# Mutating a minibinder against invasion protein IalB

The target is invasion protein IalB from Bradyrhizobium.

Target sequence: MMRENNAGGYMRANQVSVLAMMLFAGTVCAHAKDERQIVGSWIVSNNEDRFGKGGTFVAAVLDQNGGTALAVRCIEKDLSIAVIDSSQDPKPLKVGTAYVVKMRTDKEPIMTTAGKAIGDRLIQFDTQADMVRTIRKGRETAIRLENDNGVSRTLIFPTKGNMKALARVADECNLD

Starting minibinder: MDTEILKKLIKLQLLFAVMMVQDPEEFDKTKKELMEEIKEMLEELEDIIENSEDDDEKRVARKRFKEVESLKKMAEKL

Backbone model:
């Protein structure tokens, strides 16, 4: 029975992008959703600001166990990295909690920066352009979050599609 | 596990993340999209729960249904 009536419903992993494109494909600009697409492991949401001095360019990817997303953003030319708890039953963060953030992409040297809880489920990093350049070149990025009580959590993000997914962020925030 | 359903859940979680990190001006549009995708997935899971002849498939679908419902409740509060 496993293959009986398999009307193409169970797709190989490389066909996930096709299904997502069908969900986002439209016939008109407002319905075309050029703001949103799946690129490899990433969801990409790019929104021009017709009246402003920038826009909102975001790419996000889930950790390999699910429940936490890594987001790379260029919002009005301000570059930032954040992690978001998107799990079903999150334990809320105390806003203002400080973190030491350690990042390692593939076998590259560990990069260290600060993070701060800026919402119930959102930790924003003090972000350097080289961190984003490094994420963009690799295939896997590990993030270790260490709070001021010495409690740590390690997240692993497979970043297939990162060059294309982060192209608008790189262009708009001058990452070359 | 049903990899197709898991892929859809992953997409919902990513869309939720985008909603949380986008500019406030785009929040309502992204929330509307998220809620529509949630509704569609709950209907798909409910159909499996009611109509599948495979007890293991039903069990997985009930588990995923609860997970999507929890996401729905979180999004509604925002």
């Amino acid at each position: 029975m496993m293959r009986e009536n398999n009307a193409g419903g169970y797709m190989r992993a490389n066909q996930v992008s096709v299904l997502a494109m069908m969900l986002f494909a439209g016939t008109v600009c407002a319905h075309a959703k050029d703001e949103r697409q799946i690129v490899g492991s990433w969801i990409v949401s790019n929104n021009e600001d017709r009246f402003g001095k920038g826009g909102t360019f975001v790419a996000a990817v889930l950790d390999q166990n699910g429940g936490t997303a890594l987001a790379v953003r260029c919002i009005e030319k301000d570059l930032s990295i954040a992690v978001i708890d998107s799990s079903q039953d999150p334990k809320p963060l105390k806003v203002g909690t400080a973190y030491v953030v350690k990042m390692r992409t593939d076998k590259e040297p560990i990069m260290t920066t600060a993070g701060k809880a800026i919402g119930d489920r959102l930790i924003q990093f003090d972000t350097q352009a080289d961190m984003v350049r490094t994420i963009r070149k690799g295939r896997e990025t590990a993030i270790r979050l260490e709070n001021d009580n010495g409690v740590s959590r390690t997240l692993i993000f497979p970043t297939k599609g990162n060059m294309k997914a982060l192209a608008r962020v790189a262009d708009e925030c001058n990452l070359d | 596990m049903d990899t197709e359903i898991l892929k859809k859940l992953i997409k919902l979680q990513l869309l939720f993340a985008v909603m949380m990190v986008q500019d406030p001006e785009e929040f309502d549009k992204t929330k509307k999209e998220l809620m529509e995708e949630i509704k569609e997935m709950l209907e798909e899971l409910e159909d499996i729960i009611e109509n599948s002849e495979d007890d293991d498939e039903k069990r997985v679908a009930r588990k995923r249904f609860k997970e999507v419902e929890s996401l729905k409740k979180m999004a509604e509060k925002l």

Every structure and binding outcome here is a prediction from a modeled interface, not a measurement.

## Gln22Ser/Met74Phe

Problem: Can the Gln22Ser/Met74Phe mutant out-bind the starting design?

Solution: No, it is predicted to fall short. The binder's loop residue Gln22 hydrogen-bonds to target Ser45, while the shorter serine finds no steady partner. In the third helix, Met74 rests against target Gln88 and Pro90; phenylalanine meets target Arg121 instead, and the pose shifts. Either mutation could be responsible, and the starting sequence remains the working design.

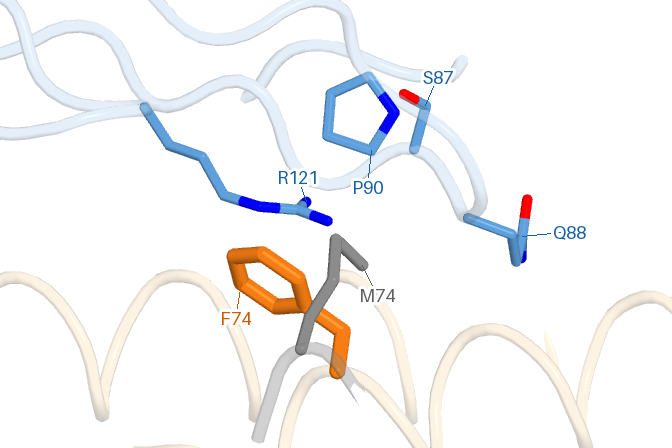
Met74Phe near target Gln88, Pro90 and Arg121, with the old side chain gray, the new one orange and target residues blue. These views use one predicted model apiece and draw its polar contacts as dashes; only those that persist from model to model count as bonds in the text.

## Gln13Ile

Problem: What does Gln13Ile do to the strength of the complex?

Solution: It weakens the modeled complex severely. Gln13, in the binder's first helix, lies against target Leu62. Isoleucine might seem a natural partner for leucine, yet the mutant has no reliable pose. Perhaps the site needs glutamine's polar tip or its flexible, unbranched shape.

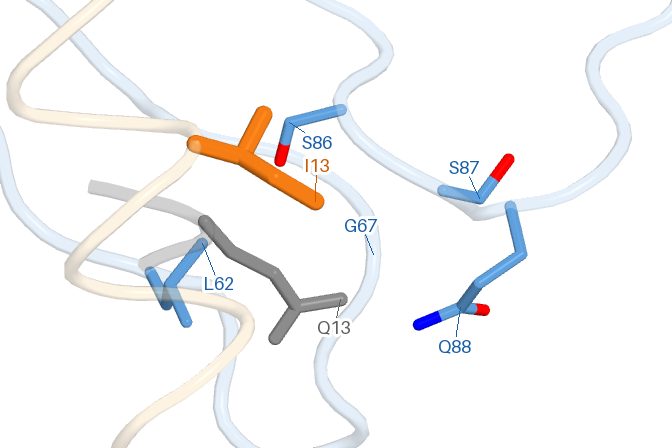
Gln13Ile overlaid on the earlier pose, near target Leu62 and Ser86.

## Met74Ile

Problem: Could you tell me whether Met74Ile improves this binder's affinity for the target?

Solution: Yes, predicted affinity improves. Isoleucine keeps methionine's contacts with target Gln88 and Pro90, and binder Gln13 gains a hydrogen bond to the backbone of target Ser86. The more compact side chain may let the helices settle a little differently. Ile74 joins the working design.

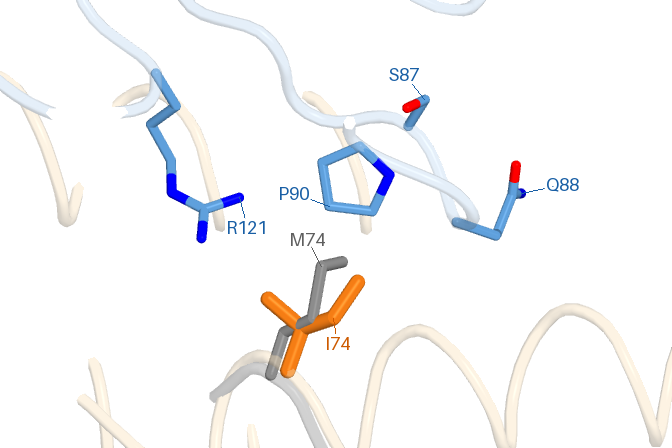
Met74Ile beside target Gln88 and Pro90.

## Gln13Ile/Thr30Asp

Problem: How does Gln13Ile/Thr30Asp change affinity for the target?

Solution: It probably lowers it a great deal. Isoleucine cannot make Gln13's new hydrogen bond, while Thr30, in the second helix, only grazes target Arg36. Aspartate could in principle pair with that arginine, but no dependable pose emerges. Gln13Ile was already damaging alone, so this says little about Asp30.

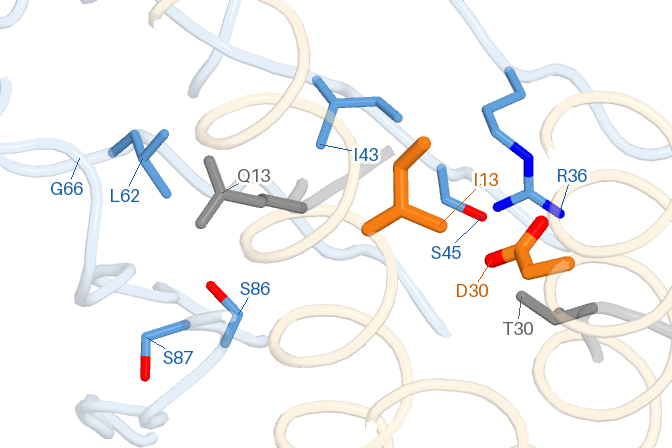
Gln13Ile/Thr30Asp overlaid on the earlier pose, with target Arg36, Leu62 and Ser86.

## Glu33Tyr/Ile74Trp

Problem: Can the Glu33Tyr/Ile74Trp mutant bind more tightly than the working design?

Solution: No, it falls far short in the prediction. Tyrosine at second-helix position 33 still touches target Arg36 but cannot form glutamate's salt bridge. Trp74 keeps target Pro90 and trades Gln88 for Arg121. The pose moves, and binder Val18 leaves target Ile43. Lost charge pairing and added bulk are both plausible causes.

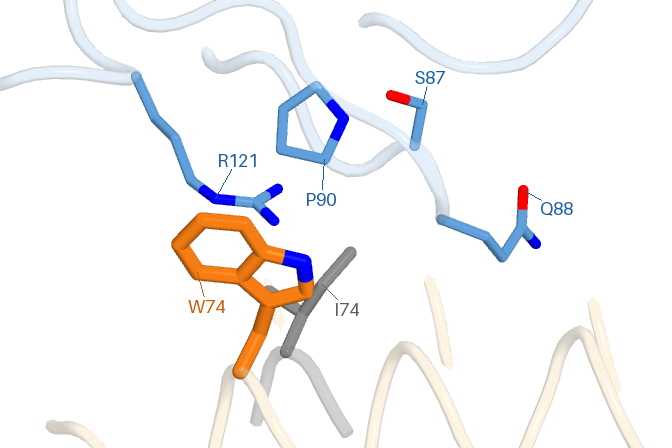
Ile74Trp among target Gln88, Pro90 and Arg121.

## Val18Ser/Leu71Ile

Problem: What does Val18Ser/Leu71Ile do to the strength of the complex?

Solution: It is predicted to weaken it greatly, leaving no well-defined pose. Val18, in the first helix, makes a hydrophobic contact with target Ile43, which a small polar serine would suit poorly. Leu71, in the third helix, only brushes the target's Ser86–Gln88 loop. That makes serine the more obvious suspect, though the pair cannot be separated.

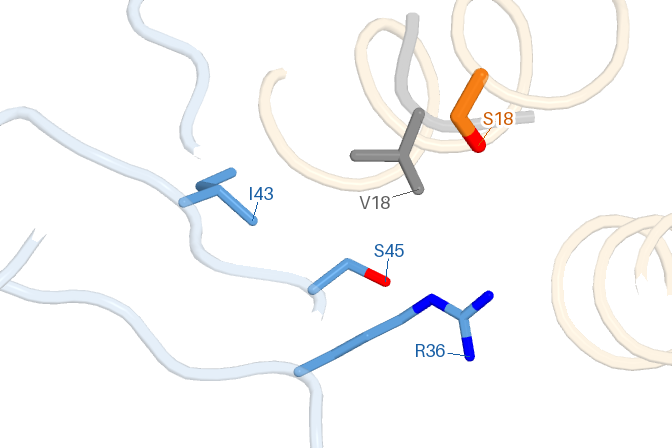
Val18Ser near target Arg36, Ile43 and Ser45.

## Phe16Gln/Glu67Gln

Problem: Could you tell me whether Phe16Gln/Glu67Gln improves affinity?

Solution: No, predicted affinity drops steeply. The binder's first-helix Phe16 sits against target Ser86 and Arg121, and its third-helix Glu67 against target Gln88. With glutamine at both, the placement becomes uncertain. Losing the ring's broad packing surface may matter, but so may losing the charge.

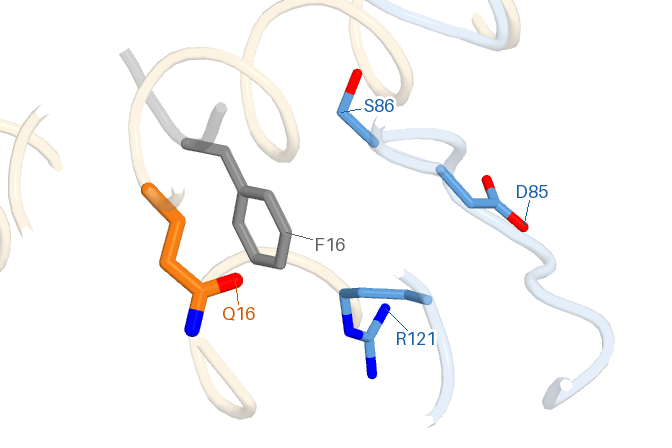
Phe16Gln overlaid on the earlier pose, near target Ser86 and Arg121.

## Leu71Met

Problem: How does Leu71Met change affinity for the target?

Solution: It probably lowers it. Methionine, like leucine, only skims target Ser86 and Gln88, and it loses the light touch on Ser87. Elsewhere, binder Gln13 gives up its hydrogen bond to target Ser86, and binder Val18 comes off target Ile43. The cost may therefore be indirect, through the seating of the first helix. The working design keeps Leu71.

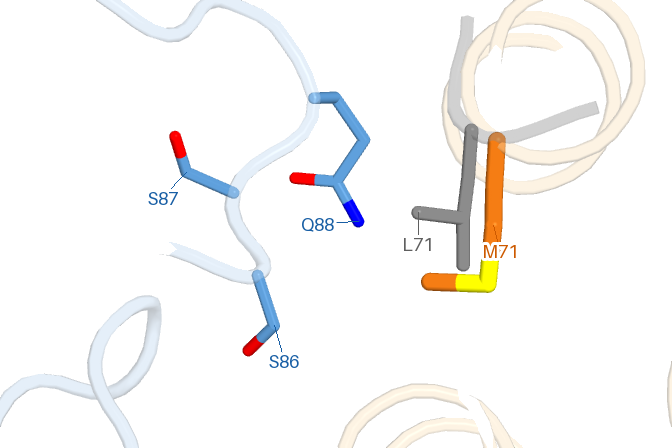
Leu71Met beside target Ser86, Ser87 and Gln88.

## Ile10Arg/Leu71Met

Problem: Can the Ile10Arg/Leu71Met mutant out-bind the working design?

Solution: Yes, it is predicted to. Since Leu71Met alone was unfavorable, the gain points to Arg10, at least alongside Met71. Arginine lies against target Leu62 as isoleucine did, presumably using its long hydrocarbon stem while its charge stays in water.

The contacts do not explain the improvement: Met71 remains marginal, Gln13 again loses its bond to the target Ser86 backbone, and binder Leu15 loses target Ile43. Both mutations enter the working design.

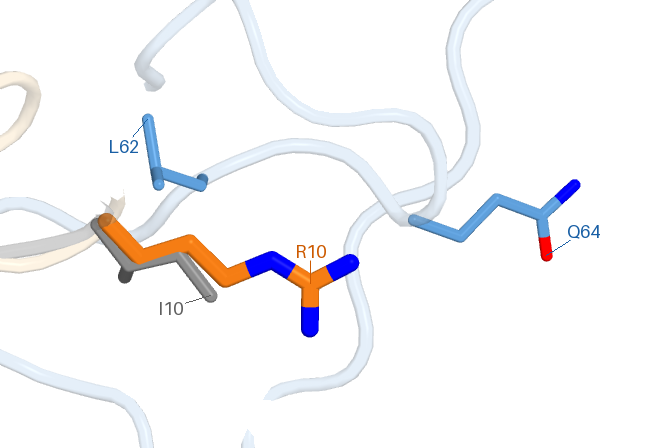
Ile10Arg near target Leu62 and Gln64.

## Met20Leu

Problem: What does Met20Leu do to the strength of the complex?

Solution: It weakens the computed complex sharply. Leucine at this first-helix position keeps methionine's partners, target Ile84 and Arg121, but contacts disappear elsewhere. Binder Glu67 leaves target Gln88, binder Ile74 leaves target Pro90, and a hydrogen bond from binder Gln13's backbone to target Ser86 breaks. Methionine's slim, flexible chain may fit where a branched one nudges the binder away.

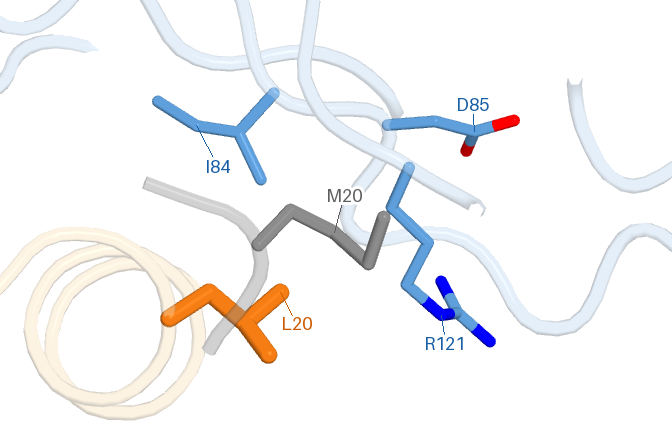
Met20Leu beside target Ile84 and Arg121.

## Leu15Tyr/Ile74Phe

Problem: Could you tell me whether Leu15Tyr/Ile74Phe improves affinity?

Solution: Yes, modeled affinity improves. In the first helix, Leu15 touches only target Arg36, whereas tyrosine spans Arg36 and Ile43, a mixed site that suits an aromatic ring with a polar edge. Phe74 keeps target Gln88 and exchanges Pro90 for Ser87.

The pose shifts. Binder Lys11 gains target Ile38 and binder Met20 gains target Ser86, while the binder's Gln13 and Phe16 loosen from that serine and its Leu14 leaves target Ala60. Binder Glu26 also nears the like-charged target Glu35. Neither mutation can take sole credit, and Phe74's appearance in an earlier, weaker mutant suggests that context matters. Both join the working design.

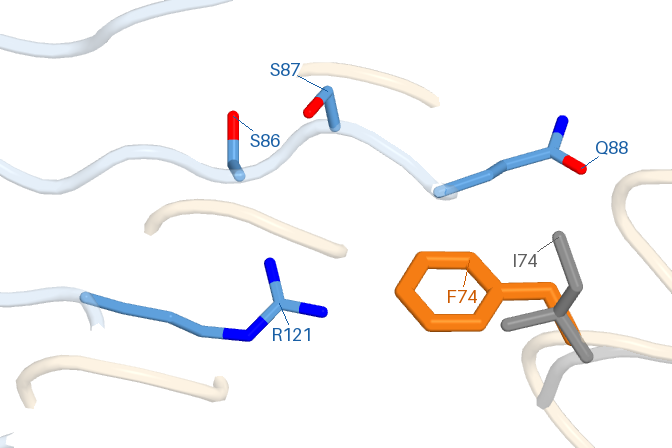
Ile74Phe near target Ser87 and Gln88, with the old binder overlaid on the new pose.

## Val21Ala

Problem: How does Val21Ala change affinity for the target?

Solution: It probably lowers it substantially. Val21, at the end of the first helix, nestles against target Ala71 and Ile84. Alanine preserves the backbone hydrogen bond to target Arg73 but loses both packing contacts, likely leaving a gap. Among other rearrangements, binder Glu26 loses its salt bridge to target Arg36, and new contacts such as binder Val18 on target Val58 do not compensate.

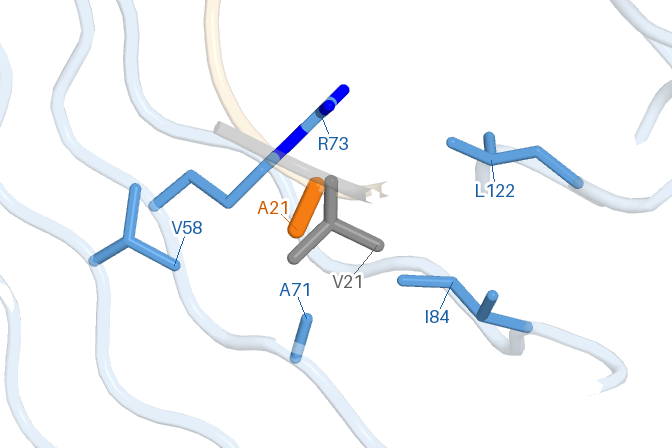
Val21Ala among target Val58, Ala71, Arg73 and Ile84.

## Glu33Trp

Problem: Can the Glu33Trp mutant bind more tightly than the working design?

Solution: No, it is predicted to fall far short, with no trustworthy pose. Binder Glu33 forms a salt bridge with target Arg36 and hydrogen-bonds to the backbone of target Glu35 and Arg36. Tryptophan removes a negative charge near target Asp34 and Glu35, but it cannot reproduce that network, which appears to matter more.

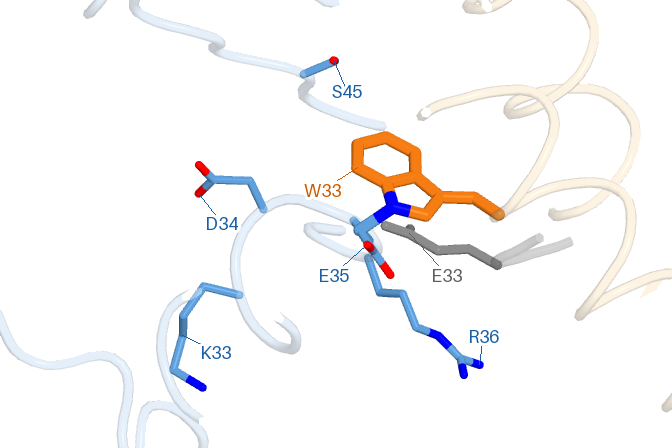
Glu33Trp beside target Asp34, Glu35 and Arg36.

## Tyr15Trp/Phe16Tyr

Problem: What does Tyr15Trp/Phe16Tyr do to the strength of the complex?

Solution: It weakens it markedly in the model, and the binder's position becomes unclear. Tyr15 covers target Arg36 and Ile43, while Phe16 now only glances off target Ser86. Tryptophan may be too wide, or the added hydroxyl at 16 may be poorly accommodated; this pair cannot tell us which.

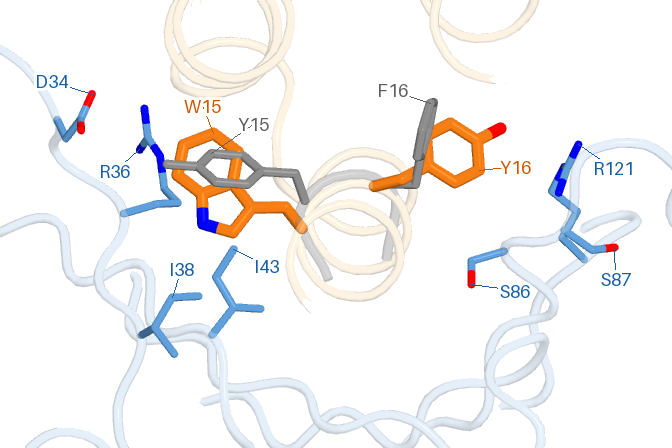
Tyr15Trp/Phe16Tyr overlaid on the earlier pose, with target Arg36, Ile43 and Ser86.

## Leu14Ala/Met20Phe

Problem: Could you tell me whether Leu14Ala/Met20Phe improves affinity?

Solution: No, expected affinity plunges, and no convincing pose remains. The binder's first-helix Leu14 sits on a hydrophobic patch of target Ile43, Val61 and Leu62, which alanine is probably too small to cover. Phenylalanine puts a rigid ring where Met20 fits against target Ile84, Ser86 and Arg121. Either change could be enough.

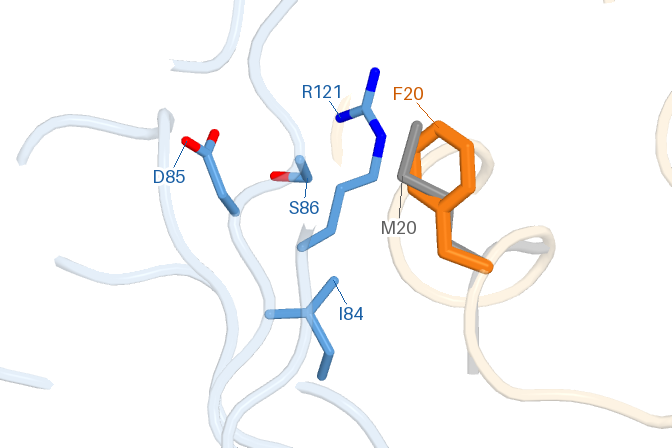
Met20Phe near target Ile84, Ser86 and Arg121.

## Leu14Thr/Thr30Ile

Problem: How does Leu14Thr/Thr30Ile change affinity for the target?

Solution: It probably lowers it drastically, again without a credible pose. Threonine offers a shorter, more polar side chain to Leu14's hydrophobic patch. Isoleucine lacks the hydroxyl with which Thr30 hydrogen-bonds to target Arg36 in the working design. Both look like mismatches, though their separate costs are unknown.

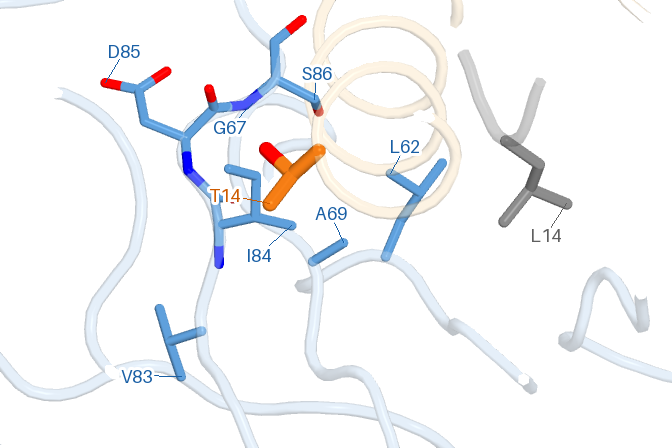
Leu14Thr overlaid on the earlier pose, near target Leu62, Ala69 and Ile84.

## Glu33Asp

Problem: Can the Glu33Asp mutant out-bind the working design?

Solution: No, its predicted binding is much weaker. Aspartate retains the salt bridge to target Arg36 but, one carbon shorter, loses the backbone hydrogen bonds to target Glu35 and Arg36 and the contact with Asp34. Binder Lys11 also leaves target Ile38, while binder Met71 gains target Gln88. Charge alone seems insufficient without glutamate's reach.

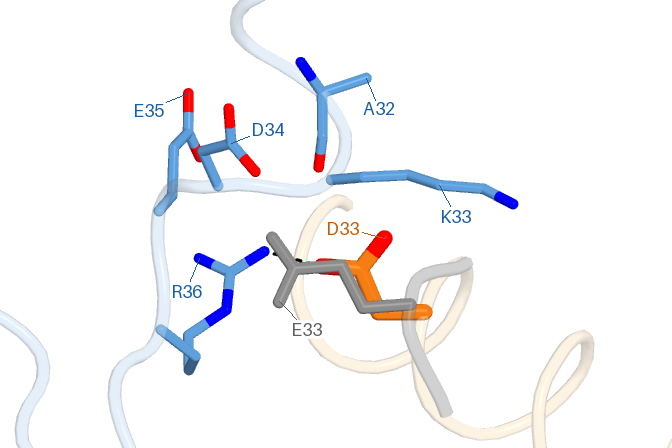
Glu33Asp beside target Asp34, Glu35 and Arg36.

## What this target wants from a binder

The best design is the one reached with Leu15Tyr/Ile74Phe. It differs from the start by Ile10Arg/Leu15Tyr/Leu71Met/Met74Phe and is predicted to bind far better, with a confidently modeled interface.

Final sequence: MDTEILKKLRKLQLYFAVMMVQDPEEFDKTKKELMEEIKEMLEELEDIIENSEDDDEKRVARKRFKEVESMKKFAEKL

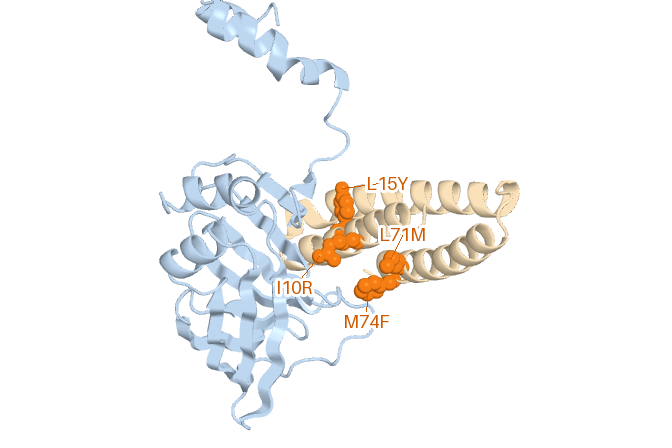
The final complex, with the target pale blue, the binder pale orange and side chains that differ from the start as orange spheres.

The predictions favor a closely fitted, largely hydrophobic first helix on the target's strands. Binder Leu14 and Val18 cover the patch around target Ile43, while Met20 and Val21 meet target Ile84. Single mutations support flexible methionine over leucine at 20, valine over alanine at 21 and glutamine over isoleucine at 13. Arg10 suits the edge beside target Leu62. The case for Leu14, Tyr15, Phe16 and Val18 rests on paired mutations and is less certain.

In the binder's loop and second helix, the predictions favor polar side chains with the right reach. Gln22 and Asp23 hydrogen-bond to target Ser45 and Thr56, while Glu26, Thr30 and Glu33 gather around target Arg36. Glutamate looks especially important at 33, where both aspartate and tryptophan are costly alone.

The third helix meets the target's loop around Gln88 through Ser70 and a hydrophobic residue at 74. Isoleucine there is favorable alone, and phenylalanine is favorable together with Tyr15.

The changes to avoid, on these predictions, are those that shrink the hydrophobic anchors, make them polar or strip hydrogen bonds from around target Arg36. Even conservative swaps deserve caution, since a side chain can keep its own contacts while others are lost across the interface.